Q: How can a small helical binder cover exposed aromatic rings while also satisfying the charged groups around them? That is the problem at this site on a polysaccharide pyruvyl transferase domain-containing protein from Synechococcaceae.

The target is: MHRDVMANPLFYIFGYYGSKNAGDEAFKLAFRSLLPSGSELRFLRPSELAGDRDLADLIRRRVEQGQARLIVGGGAIIGEPYFWEHLPAGTPFHIISADIGSRDFLLSRYQQSLGMARVSWIRSEADAELLSGLAPGAGPIQFLPDIVHSVRPLASTIARVSAMAPLDRSRALLERMAAHCENTVAPEQLRQKSMAIFLSDHYYDYRTIASSNVLEGIERNAADTLYLSRLRQALDEILQYYNLYFFSLSYWFNSIDVYVAYRLARFSRLAPFYNLVNRYLDPGEILDLMSYFDAAISMKFHGLVFPLSAGVPVMNLGSSKKNRDLAQQMGLLSVLPEEFTVPRFLQALKQVESPEYGTSLAETQRLAHEAILAAFATPGLWS

The starting minibinder is: DDEERLSELFFRILRRLYRISRRLRSSGNPENRPIIRIVDRIFEAVVRFAREMGNKYYYKRFS

The predicted pose of the binder on its target:
Amino acid sequence: MHRDVMANPLFYIFGYYGSKNAGDEAFKLAFRSLLPSGSELRFLRPSELAGDRDLADLIRRRVEQGQARLIVGGGAIIGEPYFWEHLPAGTPFHIISADIGSRDFLLSRYQQSLGMARVSWIRSEADAELLSGLAPGAGPIQFLPDIVHSVRPLASTIARVSAMAPLDRSRALLERMAAHCENTVAPEQLRQKSMAIFLSDHYYDYRTIASSNVLEGIERNAADTLYLSRLRQALDEILQYYNLYFFSLSYWFNSIDVYVAYRLARFSRLAPFYNLVNRYLDPGEILDLMSYFDAAISMKFHGLVFPLSAGVPVMNLGSSKKNRDLAQQMGLLSVLPEEFTVPRFLQALKQVESPEYGTSLAETQRLAHEAILAAFATPGLWS
Amino acid sequence: DDEERLSELFFRILRRLYRISRRLRSSGNPENRPIIRIVDRIFEAVVRFAREMGNKYYYKRFS
């Protein structure tokens, strides 16, 4: 066996890039930290090839000649028909940080996703197991934690913030966030603790609550209203202890996450104290900002990973399969929408604040990071 | 690109509807209730429309 390290290795990395989704964009940070130093990384959407035969042919030739490597991931992309049909034909790749995206299971779509994969690292244990049984001709399919666990806030930010008294930290956070929020609390009203909140317009798992008729739509709307009322009441309760910052990971119009925060805030007499982030923030900035927070709650998958990677205790509120798989994997507390009550939320939050919870999450996050580093150090991975 | 501009447009519309709803609610005037209901219904309609359009574009063609 021989390690051939080329000067400036070239990687074509296909994913949901350029979509104003900080969760998807976070994979760029992870790949830059994990791939060989000096590598040239080109992040593409497969749709960019649909209109550019010359680019698709160039990529195929470079991979065939050993001049480039092809990565597909991350995200919930397996089984998504539009994603795979535009990749360079007959070109091998590695799948990294993916899981099953399609609600409509169809074996041929899973096989299409896996067909040219030499290695598949799946961020869900259940999905890895399912896919292994369905694609016998594919290369190895293994569970690997989401690679965004490998990205950290800037060391200088961590050092600076850890030296601050609680109110100084809250003031510094307000100063960084004020231009990005719809509402901001006045400095004299700051709390000593701050909470990061990641909401989603898809806070129900559609595969669990699927409906195909008007009566089911009416019932779902009623359930949504009750849940949002309870969530608003819980958030209004914790405003006496926390400065609340509502983040939107998705700014693309199929998933405008901040609209859920607007729906909550418009019914609250305390709406001026809801700090509503009202513009896209890139994932490096969001991750760095996590250093200022004492706790987080999230309906979004990467809204769980960002706090974890920053050592911030976080609770899951999302009922999606990927959120539940991650919560089980990392040992996260969950308060799911279907069982949400104000007392249950407040009780869970007390556990989130416990030193034991923070220590346990730090350990599981460290193990995830070590597993990622070991996987990327595999001999011959890029041969 | 046009899809990014459209996303910005939907977000600006939703933000404006939120501000109007909040302003009307904060007045405390019960005569504003029918207007608030209309504003909030328009907000929800815009969200649904944006979601439907976004789903068609996001996974099918991105540029």

A: Its two helices lie across the target's aromatic W252, F253, Y259 and Y262, with salt bridges to target K20, E182, D201, R263 and R266. Nothing here is measured in a lab: the structures are computed, and each effect is judged from the predicted interface. Each step is compared with the parent, the best design so far.

Q: What does L14E/R15V do in the first helix?

A: It is predicted to destabilize the complex. Binder position 14 loses its faint contact with target Y262, while V15 keeps Y262 but no longer reaches target E182. Lost packing may be the cost, though neither mutation is tested alone. The parent stays.

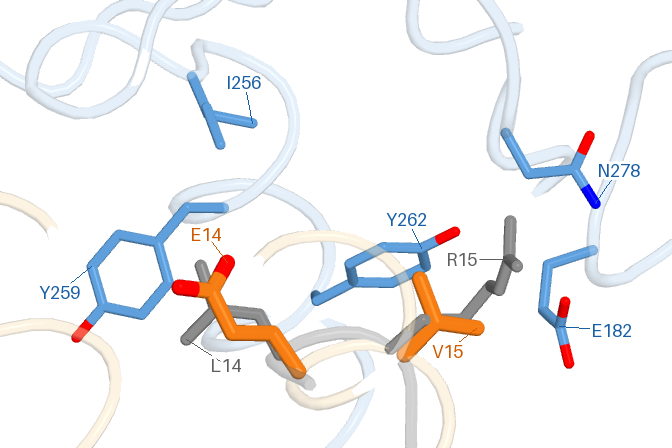
L14E/R15V near target E182, I256 and Y262, with old side chains gray, new ones orange and target residues blue. Throughout, dashed lines are the polar contacts of just the one model drawn; only those that persist from model to model count as bonds in the text.

Q: And E3S/K60W?

A: Predicted stability is about unchanged, so neither is kept. Binder S3 rests against target W252 as the glutamate did. The pose shifts, but W60, replacing a lysine with no steady partner, only grazes target N254.

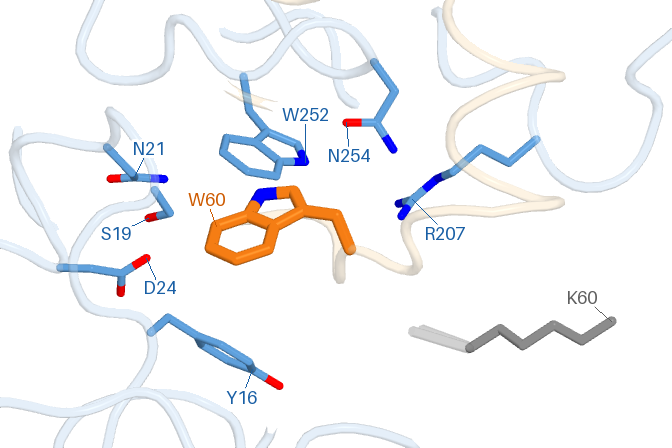
K60W near target W252 and N254, with the old binder laid onto the new pose.

Q: What about Y18F/E44Y?

A: This step is predicted to destabilize the complex and is dropped. In the parent, Y18 lies against target Y262, A265, R266 and L276 and hydrogen-bonds to N183, while binder E44 pairs with target R263 and R266. Removing a hydroxyl and a negative charge could cost those polar bonds, but the mutant has no reliable pose to inspect.

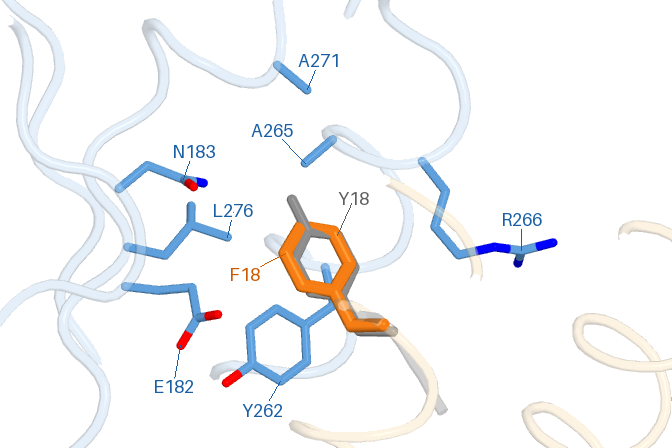
Y18F among target N183, Y262, A265, R266 and L276.

Q: How does R15K/D40I fare?

A: Strong destabilization is predicted, and the parent stands. Binder R15 normally contacts target E182 and Y262, and D40 forms a salt bridge with target R266. Isoleucine cannot make that bridge, though the new pose is too uncertain to establish the cause.

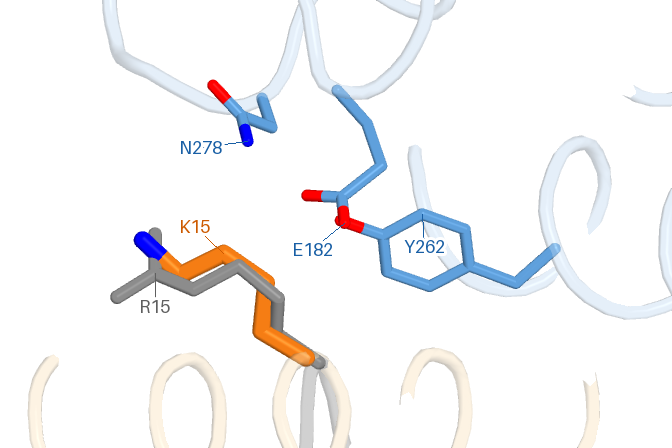
R15K beside target E182, Y262 and N278.

Q: What happens with F43L/N55S?

A: The prediction is essentially neutral, and the parent is retained. Binder F43 touches target Y259, Y262, R263 and R266, whereas leucine keeps only Y259. S55 gives up a marginal contact with target N254. Despite its many neighbours, the ring at 43 appears replaceable.

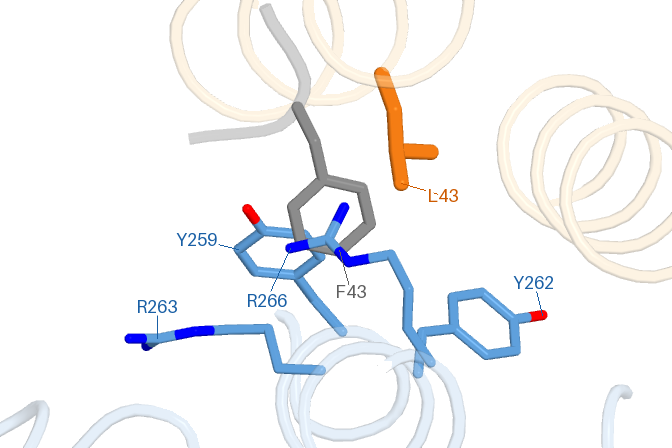
F43L facing target Y259, Y262, R263 and R266.

Q: And Y18L/R51Q?

A: The pair is predicted to destabilize the complex greatly, so it is discarded. Leucine removes the ring and hydroxyl that engage target Y262 and N183. Glutamine removes the charge of binder R51, which pairs with target D201 and hydrogen-bonds to Y259. Either loss could matter, and the mutant cannot be placed with confidence.

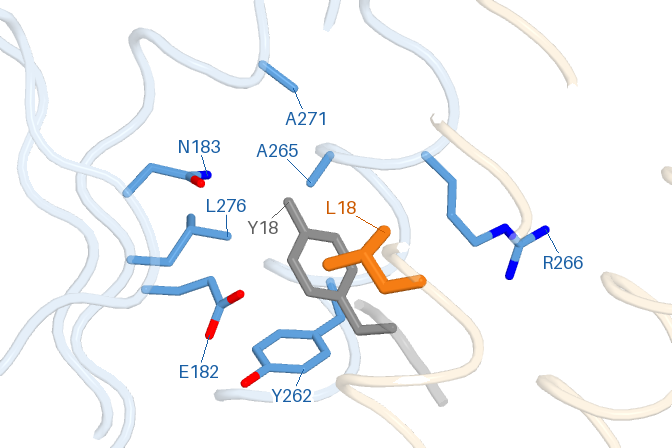
Y18L among target N183, Y262, R266 and L276.

Q: What comes of A50Q/S63I?

A: It is predicted to stabilize the complex and becomes the parent. Where alanine hardly reached the target, Q50 hydrogen-bonds to the target's F253 backbone and to Y259, and lies against both residues. At the binder's tail, serine only brushed target S47; I63 makes backbone hydrogen bonds there and nestles against target Y16, Y82 and F83. Both the longer polar reach and the new hydrophobic packing plausibly help.

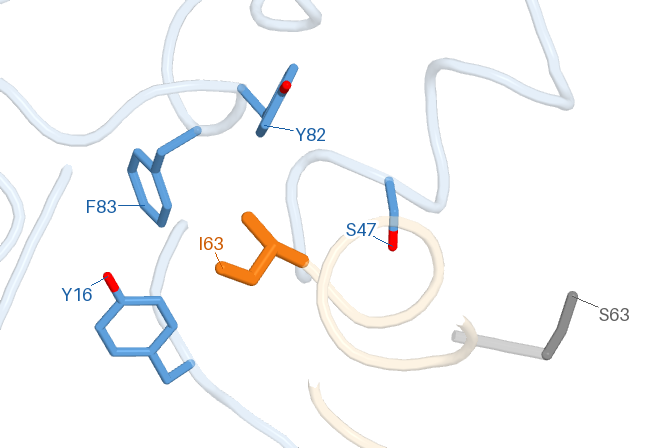
S63I with target Y16, S47, Y82 and F83, the old binder laid onto the new pose.

Q: What does E4K/L6K do to this parent?

A: It is predicted to destabilize the complex and is not kept. Binder position 4 loses its salt bridge to target K20, and position 6 loses most of its contact with target F253. Lysine probably suits neither a positive neighbour nor leucine's hydrophobic job.

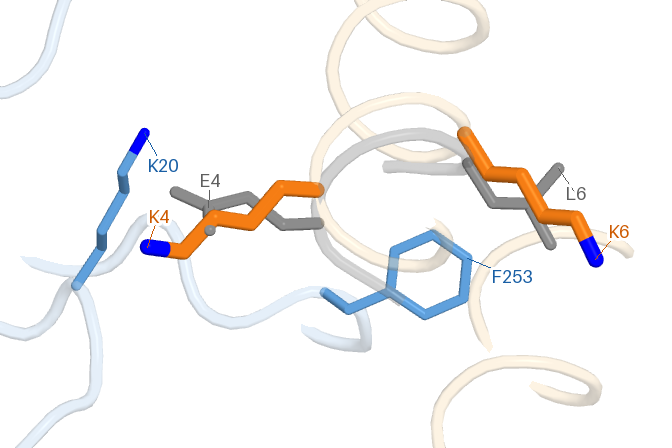
E4K/L6K opposite target K20 and F253.

Q: How about L14D/R19W?

A: Predicted stability holds roughly level, leaving the parent in place. Binder D14 keeps leucine's contact with target Y259 and adds a hydrogen bond. W19 trades the salt bridge to target E182 for a hydrogen bond and also touches N183. These gains and losses may cancel.

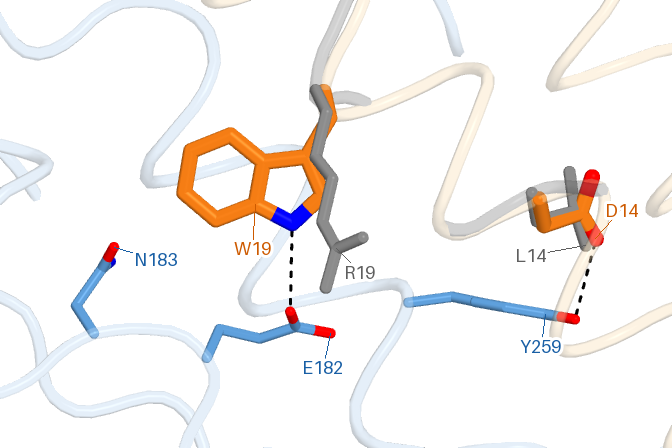
L14D/R19W near target E182, N183 and Y259.

Q: And R15E/R41L?

A: This pair is predicted to stabilize the complex, and both mutations carry forward. Binder E15 stays against target Y262 and gains a hydrogen bond to N278, although it sits near the like-charged target E182. L41 gives up a salt bridge to target E219 but still touches it and adds I218. The new bond and nonpolar contact may outweigh the electrostatic costs.

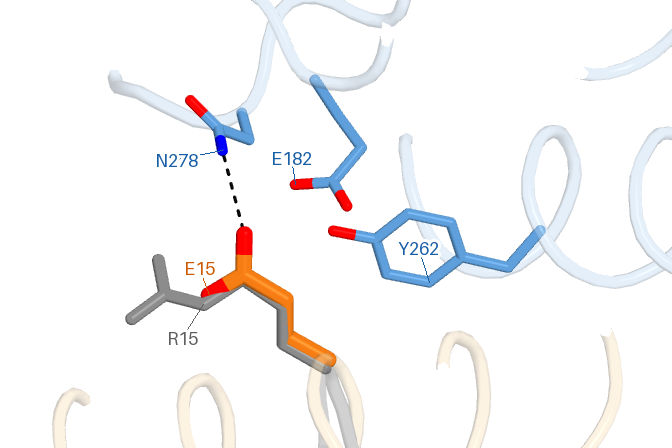
R15E beside target E182, Y262 and N278.

Q: What is the effect of R51K/N55D?

A: Destabilization is predicted, so the parent remains. Binder K51 preserves the salt bridge to target D201 and adds contact with Y206, while D55 still hydrogen-bonds to target N254. Binder R48 does leave target V214 and I218, but the contacts at the mutated positions do not explain the result.

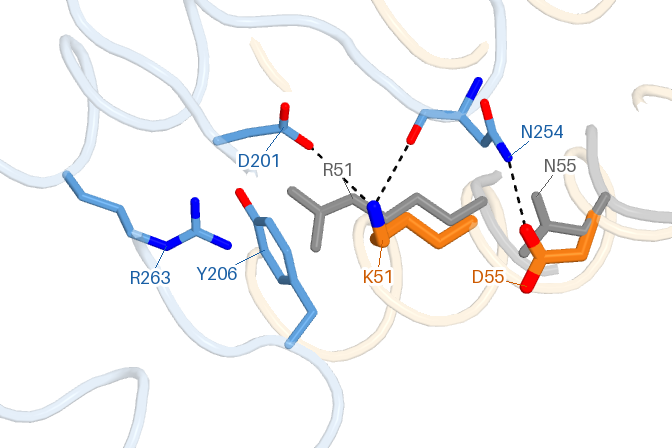
R51K/N55D with target D201, Y206, N254 and R263.

Q: What about L14F/A45V?

A: It is predicted to destabilize the complex sharply and is set aside. Binder F14 extends from target Y259 to I256 and Y262, and V45 meets target I218 more fully than alanine did. Meanwhile, binder E44 and R48 lose packing against target R263 and I218, respectively. The added bulk may disturb its neighbours, so more contact need not mean a better fit.

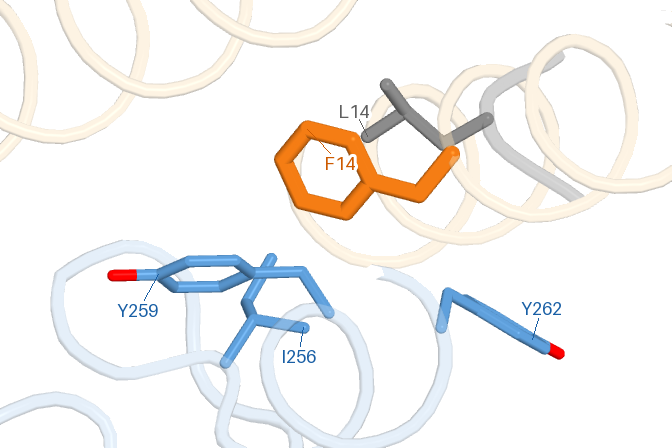
L14F against target I256, Y259 and Y262.

Q: How does E3P/Q50S turn out?

A: The step is predicted to destabilize the complex, and the parent stays. Binder P3 picks up target W252, but S50 loses glutamine's hydrogen bonds to target F253 and Y259. Serine is probably too short to span them, though proline could also affect the first helix.

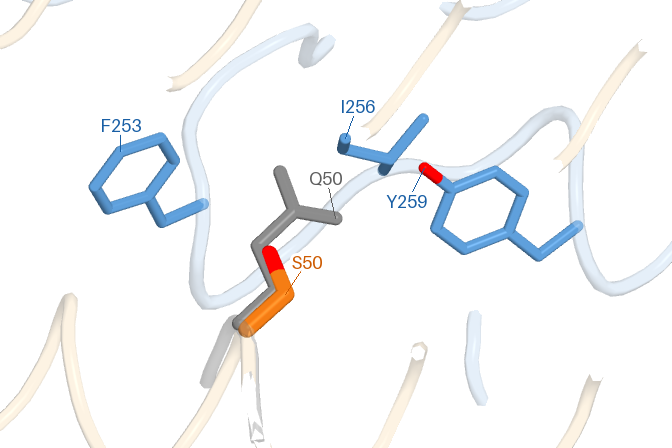
Q50S near target F253, I256 and Y259.

Q: And E15L/E44L?

A: A large destabilization is predicted, and neither mutation is kept. Leucines cannot reproduce binder E15's hydrogen bond to target N278 or binder E44's salt bridges to target R263 and R266. That is a plausible cause, but no dependable pose emerges to confirm it.

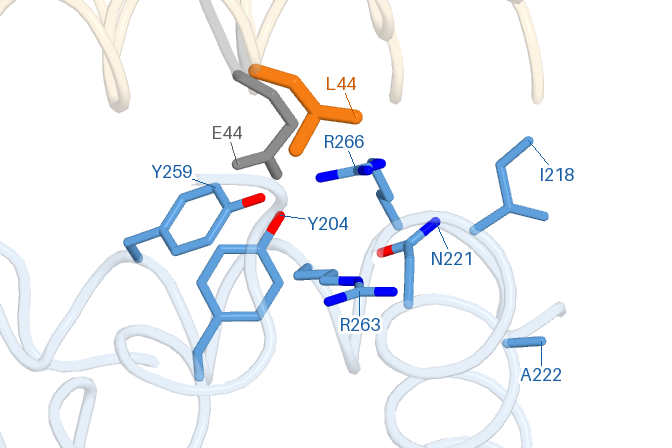
E44L among target I218, N221, A222, R263 and R266.

Q: What does S7N/L14V do?

A: It is predicted to stabilize the complex, giving a new parent. Binder S7 simply rested on target F253, whereas N7 hydrogen-bonds to the backbone of target Y251 and F253 and also contacts W252. V14 retains target Y259. Binder Q50 loses its own bond to the F253 backbone and E4 its bridge to target K20, but asparagine's hold on the loop may more than compensate.

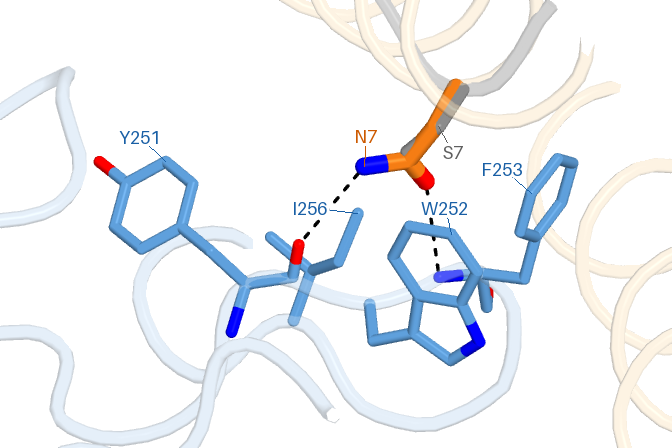
S7N beside target Y251, W252 and F253.

Q: And Y18W/R25F?

A: These are predicted to destabilize the complex severely and are dropped. Binder W18 gains a hydrogen bond to the target's Y262 backbone but loses A265. F25 keeps target F267 while losing arginine's bond to the R266 backbone. Binder E44 also slips from target I218 and A222, suggesting that the disturbance reaches the second helix.

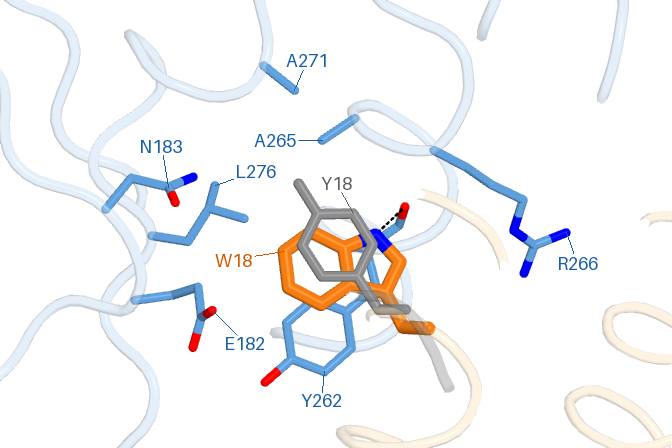
Y18W among target E182, Y262, A265, R266 and L276.

Q: Which design is best overall?

A: The one carrying S7N/L14V/R15E/R41L/A50Q/S63I, which is predicted to form a far more stable complex than the start, with a confidently modelled interface.

Its sequence is: DDEERLNELFFRIVERLYRISRRLRSSGNPENRPIIRIVDLIFEAVVRFQREMGNKYYYKRFI

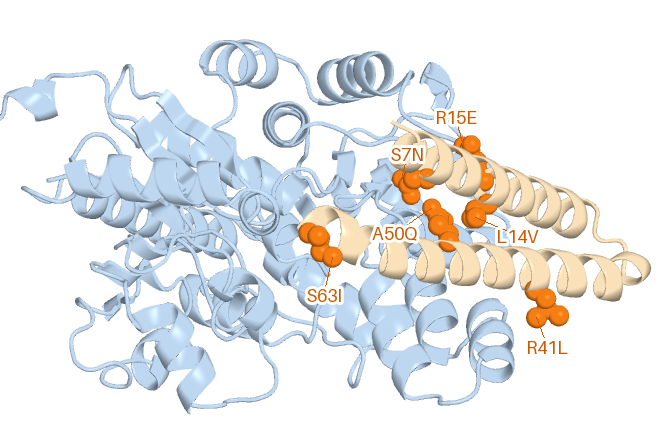
The whole final complex, target pale blue and binder pale orange, with side chains that differ from the start as orange spheres.

Q: So what does this target want from a binder?

A: The predictions favor hydrophobic cover for its aromatics, together with polar groups long enough to reach a partner. Binder L6, F10 and M53 cover target F253, while binder F11, V14 and V47 meet target Y259. Amides at binder positions 7 and 50 bond to the target's loop backbone and Y259, respectively. Tyrosine is favored at binder 18, and acids at 40 and 44 facing the target's arginines. Binder E15, L41 and I63 also accompany gains, although I63's packing does not persist in the final model.

The predictions disfavor replacing binder Y18, removing the acids at 40 and 44, shortening Q50, placing lysines at 4 and 6, or adding bulk at 14 and 45 together. Both steps that replace binder R51 also lose ground. Because every step pairs two mutations, each single-position preference remains an inference.